User: The target is an antibiotic biosynthesis monooxygenase from an unclassified Herbaspirillum.

Target sequence: MQKILISYSTRPERADENADLIRDVFDELRKTAPEGLRYMALRAANGQFFHFLQAPEGVEPFAQSEAFASFQWDIRTRLLAPAQRLDVTVVGSYGMTDDDS

Starting antibody Fv, with heavy (HC) and light (LC) chains each numbered sequentially: VH: EVQLQESGPSLVKPSQTLSLTCSVTGDSVTNHFWSWIRKFPGNKLEYMGYISFFGVANYHPSLKSRISITRDTSKNQYYLQLNSVTTEDTATYYCASEGDGVWGAGTTVTVSS VL: DIVLTQSPATLSVTPGDSVSLSCRASQSVGNNLHWYQQKSHESPRLLIKYASTLESGIPSRFSGSGSGTDFTLSINSVETEDFGMYFCQQDFGFPETFGGGTKLEIK

Modelled complex:
């Protein structure tokens, strides 16, 4: 299982739009229910976004996702600087739950 | 240091499919947005599309019907497939990493009968 | 598509001259404008990113300025190694686009 953390900051006026596009991705995921994907997206008050993903090695979980392609289409126009990607190891977890707002 | 190298045929016949490989060294193909860019005779550059570190591709609208960009994370490579080529697709093709501004050396493809 | 218009098309100078190259966008691109150099038979080399940030390893005689629609690449005291093509590129909107280039050549 690969574990990935993505972080970036949006332009302030584009943060709500970014969050809405991400919600569309999660709406699609609830319908397609891809096997082995665990995914959480977070928005901080300062306009920073975090994506934590866990997926099987060598799997492209969004390759067929129309919602993800739409989210990604103009993402660079919404960002203050390039997104950062890190492979991560879980040091600990406790009581994690989905947030369907 | 990231290095990119294009490989593939130098000559393709009209109506065939152009297939190119970009081999990436010095970093993982999952760590960047990776693009294909071509330079036509006369020095005009066209951005063809990219594949993100999520593995999702976006394409220039004029090419969307005949282009595919994919990757193989186990080989650390990504690919361009351009269907139904014409002589107007004759160009030097580059792979490039977004953000770092690093390009391959380019490979010249001639489309000719 | 966002059109980038570079001027002049050709700039003939003597080593030691200082020059400015223009890139104008058909709509605002914020600071998402980058400058490349391409010499004959070489791949493009990134010089300036985000309008004004000098890429690591690029000589300090290169600088960039501007935002929105009007951008300038400046070379203070041109050296013989600087002759070649210069392109601007925007990545504010998809598809990314390039300017037509300015050829910097020896007078």
């Amino acid at each position: 299982m690969q574990k990935i953390l993505i972080s970036y900051s949006t332009r302030p006026e584009r943060a709500d739009e970014n969050a809405d596009l991400i919600r569309d991705v999660f709406d699609e995921l609830r319908k397609t229910a891809p096997e082995g994907l665990r995914y959480m997206a977070l928005r901080a008050a300062n306009g920073q976004f975090f994506h934590f993903l866990q997926a099987p090695e060598g799997v492209e979980p969004f390759a067929q996702s129309e919602a993800f392609a739409s989210f990604q289409w103009d993402i660079r126009t919404r960002l203050l600087a390039p997104a950062q990607r890190l492979d991560v190891t879980v040091v600990g977890s406790y009581g994690m739950t989905d947030d369907d707002s | 240091e990231v290095q990119l190298q294009e490989s593939g045929p130098s000559l393709v016949k009209p109506s065939q499919t152009l297939s190119l490989t970009c081999s990436v060294t010095g970093d993982s193909v999952t760590n960047h947005f990776w693009s294909w860019i071509r330079k036509f005779p006369g020095n005009k550059l066209e951005y063809m599309g990219y594949i993100s570190f999520f593995g999702v591709a976006n394409y220039h609208p004029s090419l969307k019907s005949r282009i595919s960009i994919t990757r193989d994370t186990s080989k650390n490579q990504y690919y361009l497939q351009l269907n139904s080529v014409t002589t107007e697709d004759t160009a030097t093709y580059y792979c490039a990493s977004e953000g770092d501004g690093v390009w391959g050396a380019g490979t010249t493809v001639t489309v000719s009968s | 598509d966002i059109v980038l218009t570079q001027s002049p098309a050709t700039l003939s100078v003597t080593p030691g001259d200082s020059v400015s190259l223009s890139c104008r966008a058909s709509q605002s691109v914020g600071n998402n404008l980058h400058w490349y150099q391409q010499k004959s038979h070489e791949s493009p080399r990134l010089l300036i990113k985000y309008a004004s940030t000098l890429e690591s390893g690029i000589p300090s005689r290169f600088s960039g300025s501007g935002s929105g629609t009007d951008f300038t690449l400046s070379i203070n005291s041109v050296e013989t190694e600087d002759f070649g093509m210069y392109f601007c590129q925007q990545d504010f909107g998809f598809p990314e686009t390039f300017g037509g280039g300015t050829k910097l050549e020896i007078k």

All structures and binding effects here are computational predictions, with no experimental measurements behind them.

In the first round, what does LC E96->Q do?

Expert: It is predicted to be harmless. This CDR-L3 glutamate forms a salt bridge with target R76, which glutamine only grazes, so that bridge seems dispensable. The starting sequence remains the working design.

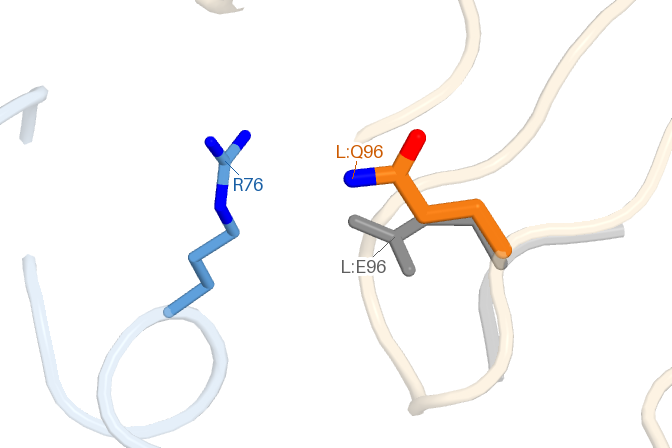
LC E96->Q beside target R76, with the old side chain gray, the new one orange and target residues blue. Here and below, any dashes link polar atoms that lie close in one sampled model; the description keeps to bonds found in a majority of the models.

User: How about HC N58->E, in CDR-H2?

Expert: The predicted effect is neutral. Glutamate trades asparagine's hydrogen bond to target Q72 for one to the backbone of target W73, while still lying against W73. The exchange looks even, and N58 stays.

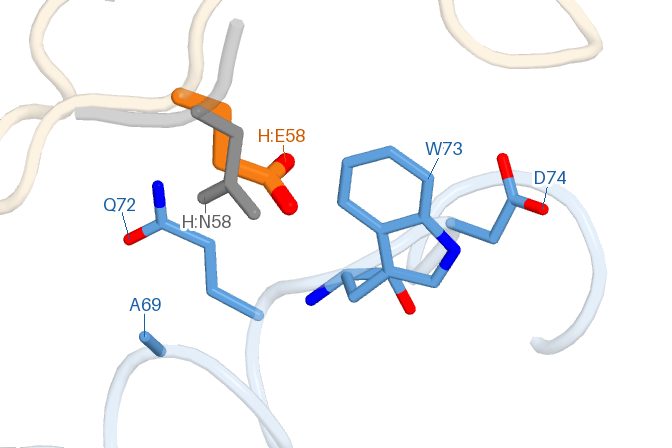
HC N58->E with target A69, Q72, W73 and D74.

User: And HC S52->D, in the same loop?

Expert: This too is predicted to be harmless. Like serine, aspartate hydrogen-bonds to target Q72. It also rests against Q72, while HC V56 stops doing so. The working design keeps serine.

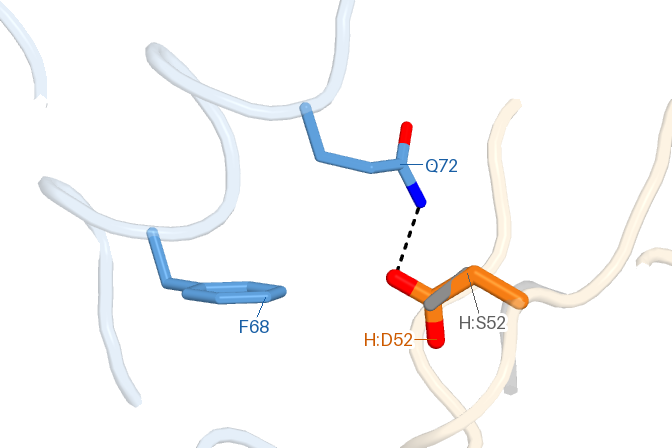
HC S52->D with target F68 and Q72.

User: What happens with HC F53->L?

Expert: It is predicted to be helpful, and joins the working design. Both side chains touch I6, A83 and R85 of the target, so leucine may work by letting its neighbors settle differently. HC T30, F33 and F54 gain contacts with target R85, I75 and H51 respectively, though a few others disappear, including HC N31's hydrogen bond to R85.

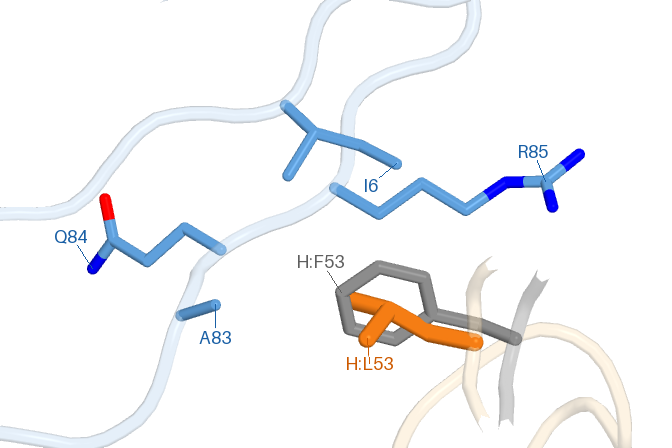
HC F53->L with target I6, A83, Q84 and R85.

User: What about HC L53->Y together with HC N58->Q?

Expert: The pair is predicted to be very harmful and is dropped. Tyrosine meets the same target residues as leucine, while glutamine loses the hydrogen bond and packing with target Q72. A ring at HC 53 may fit less well, or the Q72 contacts may be missed, but this round cannot separate the two.

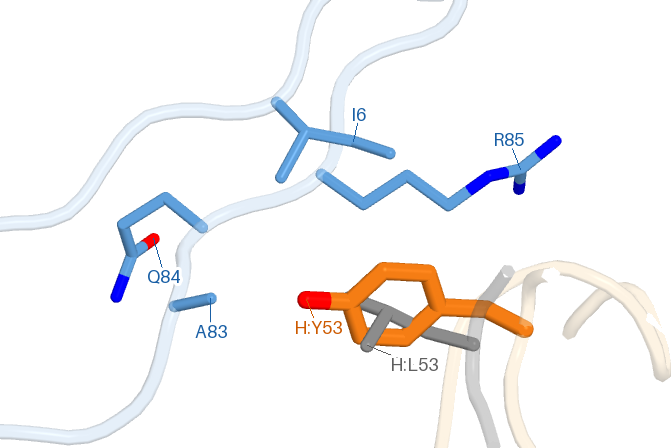
HC L53->Y with target I6, A83, Q84 and R85.

User: How do HC F33->D and HC F54->W fare together?

Expert: They are predicted to be helpful, and both carry forward. In CDR-H1, aspartate gives up a hydrophobic contact with target I75 for a salt bridge with target R76. In CDR-H2, tryptophan retains target I6, H51, F68 and F71 and adds target L53, its larger ring plausibly filling this mostly hydrophobic patch between strand and helix. Either change, or both, could account for the gain.

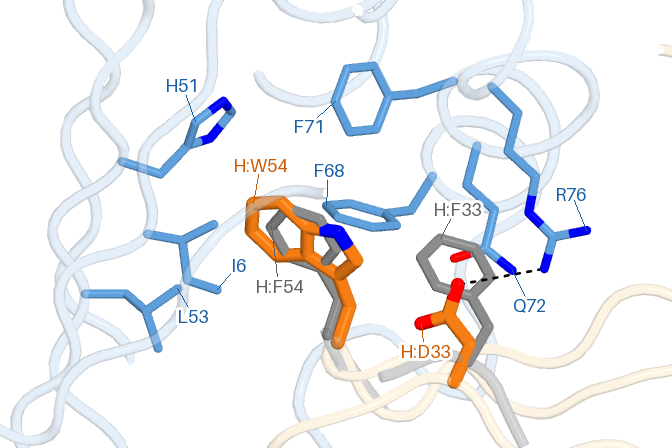
HC F33->D and HC F54->W with target I6, H51, L53, F68, F71, Q72 and R76.

User: What does HC G55->K do?

Expert: The prediction is that it is harmful, so glycine stays. Lysine forms a salt bridge with target E60, which glycine hardly reaches, but HC V56 and N58 both lose hydrogen bonds to target Q72. Glycine may permit a CDR-H2 shape worth more than the new charge pair.

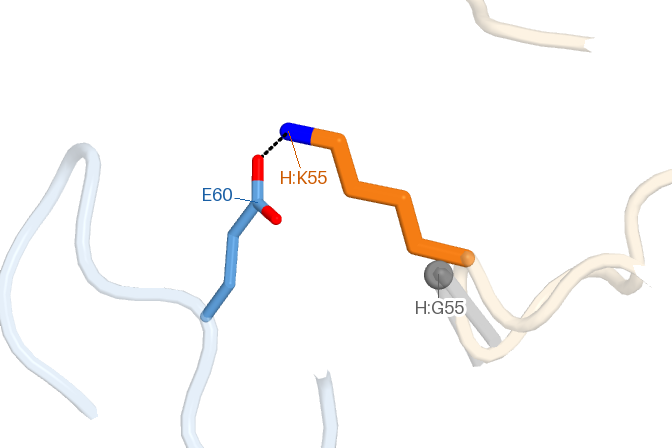
HC G55->K beside target E60.

User: And HC W54->N?

Expert: This one is predicted to be severely harmful. Of tryptophan's partners on the target, I6, H51, L53, F68 and F71, asparagine keeps only F68. A small polar side chain probably leaves the hydrophobic patch poorly covered. The working design retains W54.

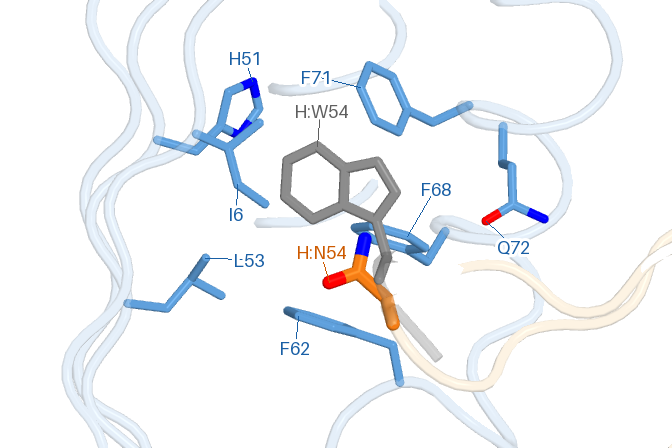
HC W54->N with target I6, H51, L53, F62, F68, F71 and Q72.

User: What comes of HC S52->A?

Expert: Alanine is predicted to be harmful and is not kept. It touches target Q72 but lacks the hydroxyl to hydrogen-bond with it. Since aspartate preserves that bond and is tolerated, the bond is probably what counts here.

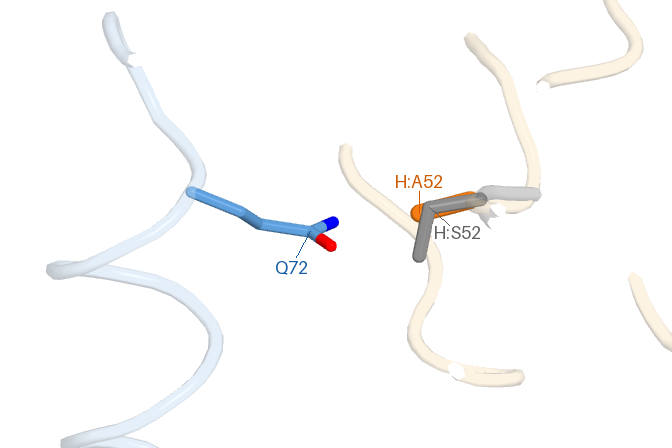
HC S52->A beside target Q72.

User: How about HC T30->I, in CDR-H1?

Expert: It is predicted to make no real difference. Both β-branched side chains lean on target R85, suggesting that the threonine hydroxyl contributes little in the working design. T30 stays.

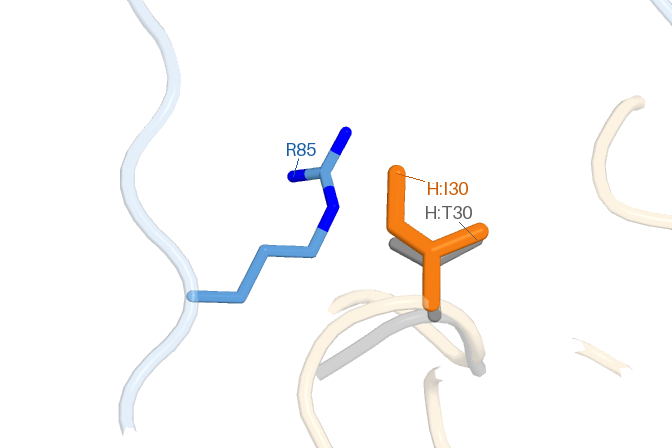
HC T30->I beside target R85.

User: What about HC A57->S with LC Y50->W?

Expert: Together they are predicted to be harmless, and neither is adopted. At HC 57, both residues merely brush target Q72. In CDR-L2, tyrosine skims target P82, and tryptophan finds no lasting partner. Both positions appear peripheral.

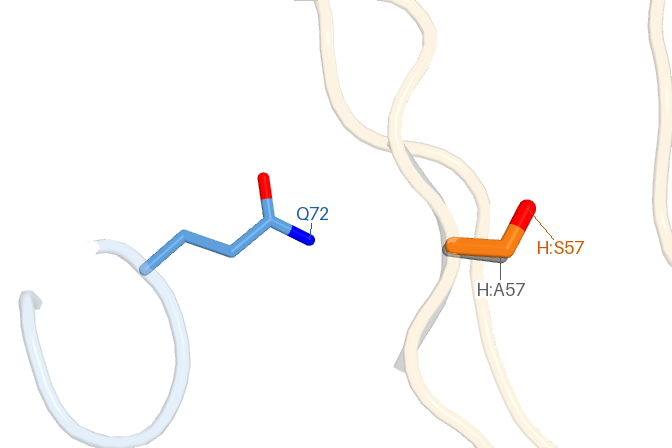
HC A57->S near target Q72.

User: And HC E98->Q, in CDR-H3?

Expert: A neutral result is predicted, leaving the working design as it is. The salt bridge to target R76 becomes a simple packing contact. HC D33 and LC E96 also pair with that arginine, which may make this charge redundant.

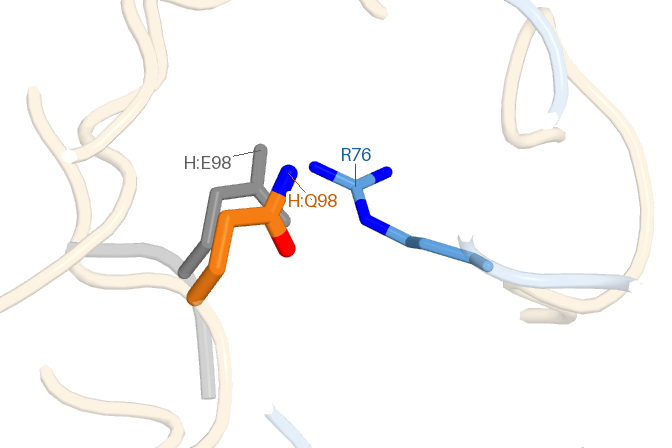
HC E98->Q beside target R76.

User: What does HC Y50->F do?

Expert: This CDR-H2 change is predicted to be harmless. The hydrogen bond to the backbone of target Q72 goes with the hydroxyl, but the ring rests against Q72, apparently an adequate substitute. Tyrosine stays.

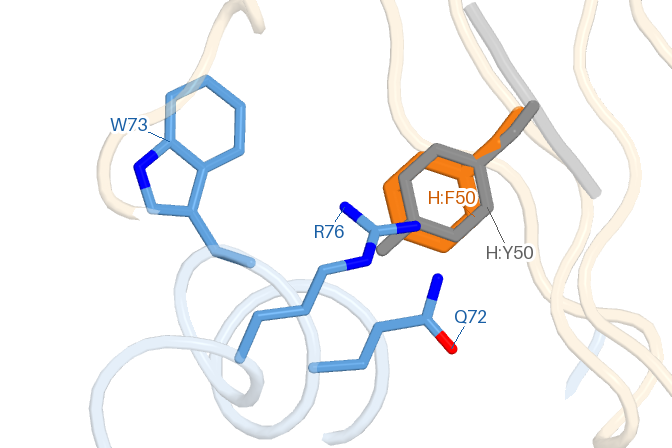
HC Y50->F with target Q72, W73 and R76.

User: How does HC T30->F fare alongside HC W54->L?

Expert: The combination is predicted to be harmful and is set aside. Phenylalanine leaves target R85 for target Q2 and I4. Leucine holds target I6 and F68 and gains F62, but loses H51, L53 and F71. Thinner coverage of that patch would fit the asparagine result, though the change at HC 30 may share responsibility.

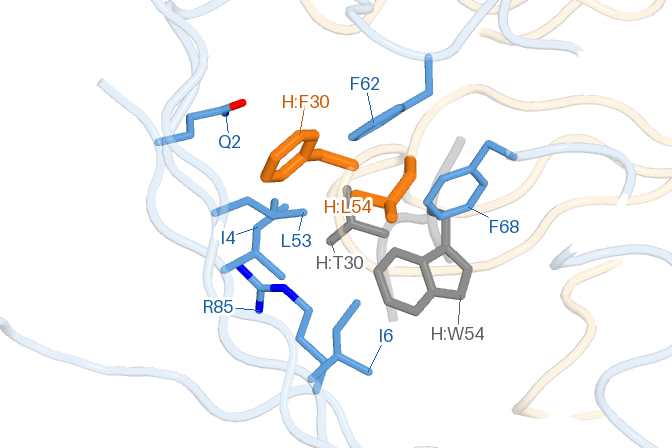
HC T30->F and HC W54->L with target Q2, I4, I6, L53, F62, F68 and R85.

User: And LC E96->W?

Expert: Tryptophan is predicted to be helpful and enters the working design. It lies against target R76, which loses its salt bridges to LC E96 and HC E98 but gains one to LC D91. Glutamine here is neutral in an earlier background, so the benefit probably comes from the ring, perhaps through a cation–π interaction or the new charge pairing, rather than from removing the acid alone.

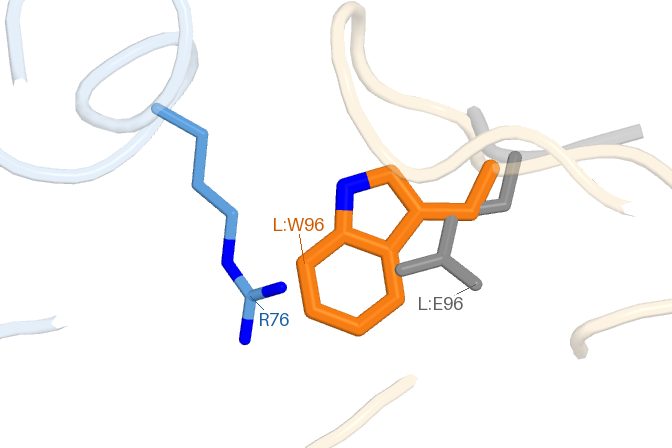
LC E96->W beside target R76.

User: Which design comes out best overall?

Expert: The one carrying HC F33->D, HC F53->L, HC F54->W and LC E96->W. It is predicted to be far better than the start, with a confidently modelled interface.

Final sequence: VH: EVQLQESGPSLVKPSQTLSLTCSVTGDSVTNHDWSWIRKFPGNKLEYMGYISLWGVANYHPSLKSRISITRDTSKNQYYLQLNSVTTEDTATYYCASEGDGVWGAGTTVTVSS VL: DIVLTQSPATLSVTPGDSVSLSCRASQSVGNNLHWYQQKSHESPRLLIKYASTLESGIPSRFSGSGSGTDFTLSINSVETEDFGMYFCQQDFGFPWTFGGGTKLEIK

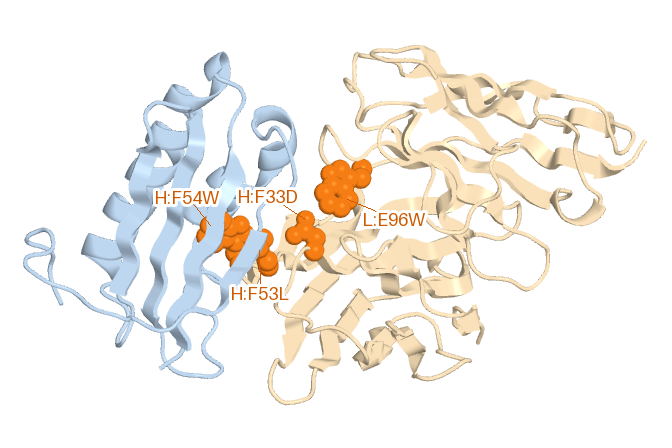
The final complex, with the target pale blue, the binder pale orange and side chains that differ from the start as orange spheres.

User: What does this target want from a binder?

Expert: The predictions favor a large aromatic at HC 54, covering target I6, H51, F68 and F71, and leucine over phenylalanine at HC 53, against target I6, A83 and R85. They favor hydrogen bonds to target Q72, from a small polar side chain at HC 52 and from a loop that keeps glycine at HC 55 and positions HC V56 and N58.

Around target R76, the preferred arrangement is tryptophan at LC 96 with acids at HC 33 and LC 91, although neither acid is tested alone. LC F92 and F94, also untested, add aromatic contacts with target T77 and W73.

The predictions argue against a small polar residue at HC 54, alanine at HC 52, lysine at HC 55, and the pairings of HC Y53 with Q58 and HC F30 with L54. Salt bridges alone are a poor guide: removing one from target R76 is predicted to be harmless, while the change that adds one to target E60 is predicted to be harmful.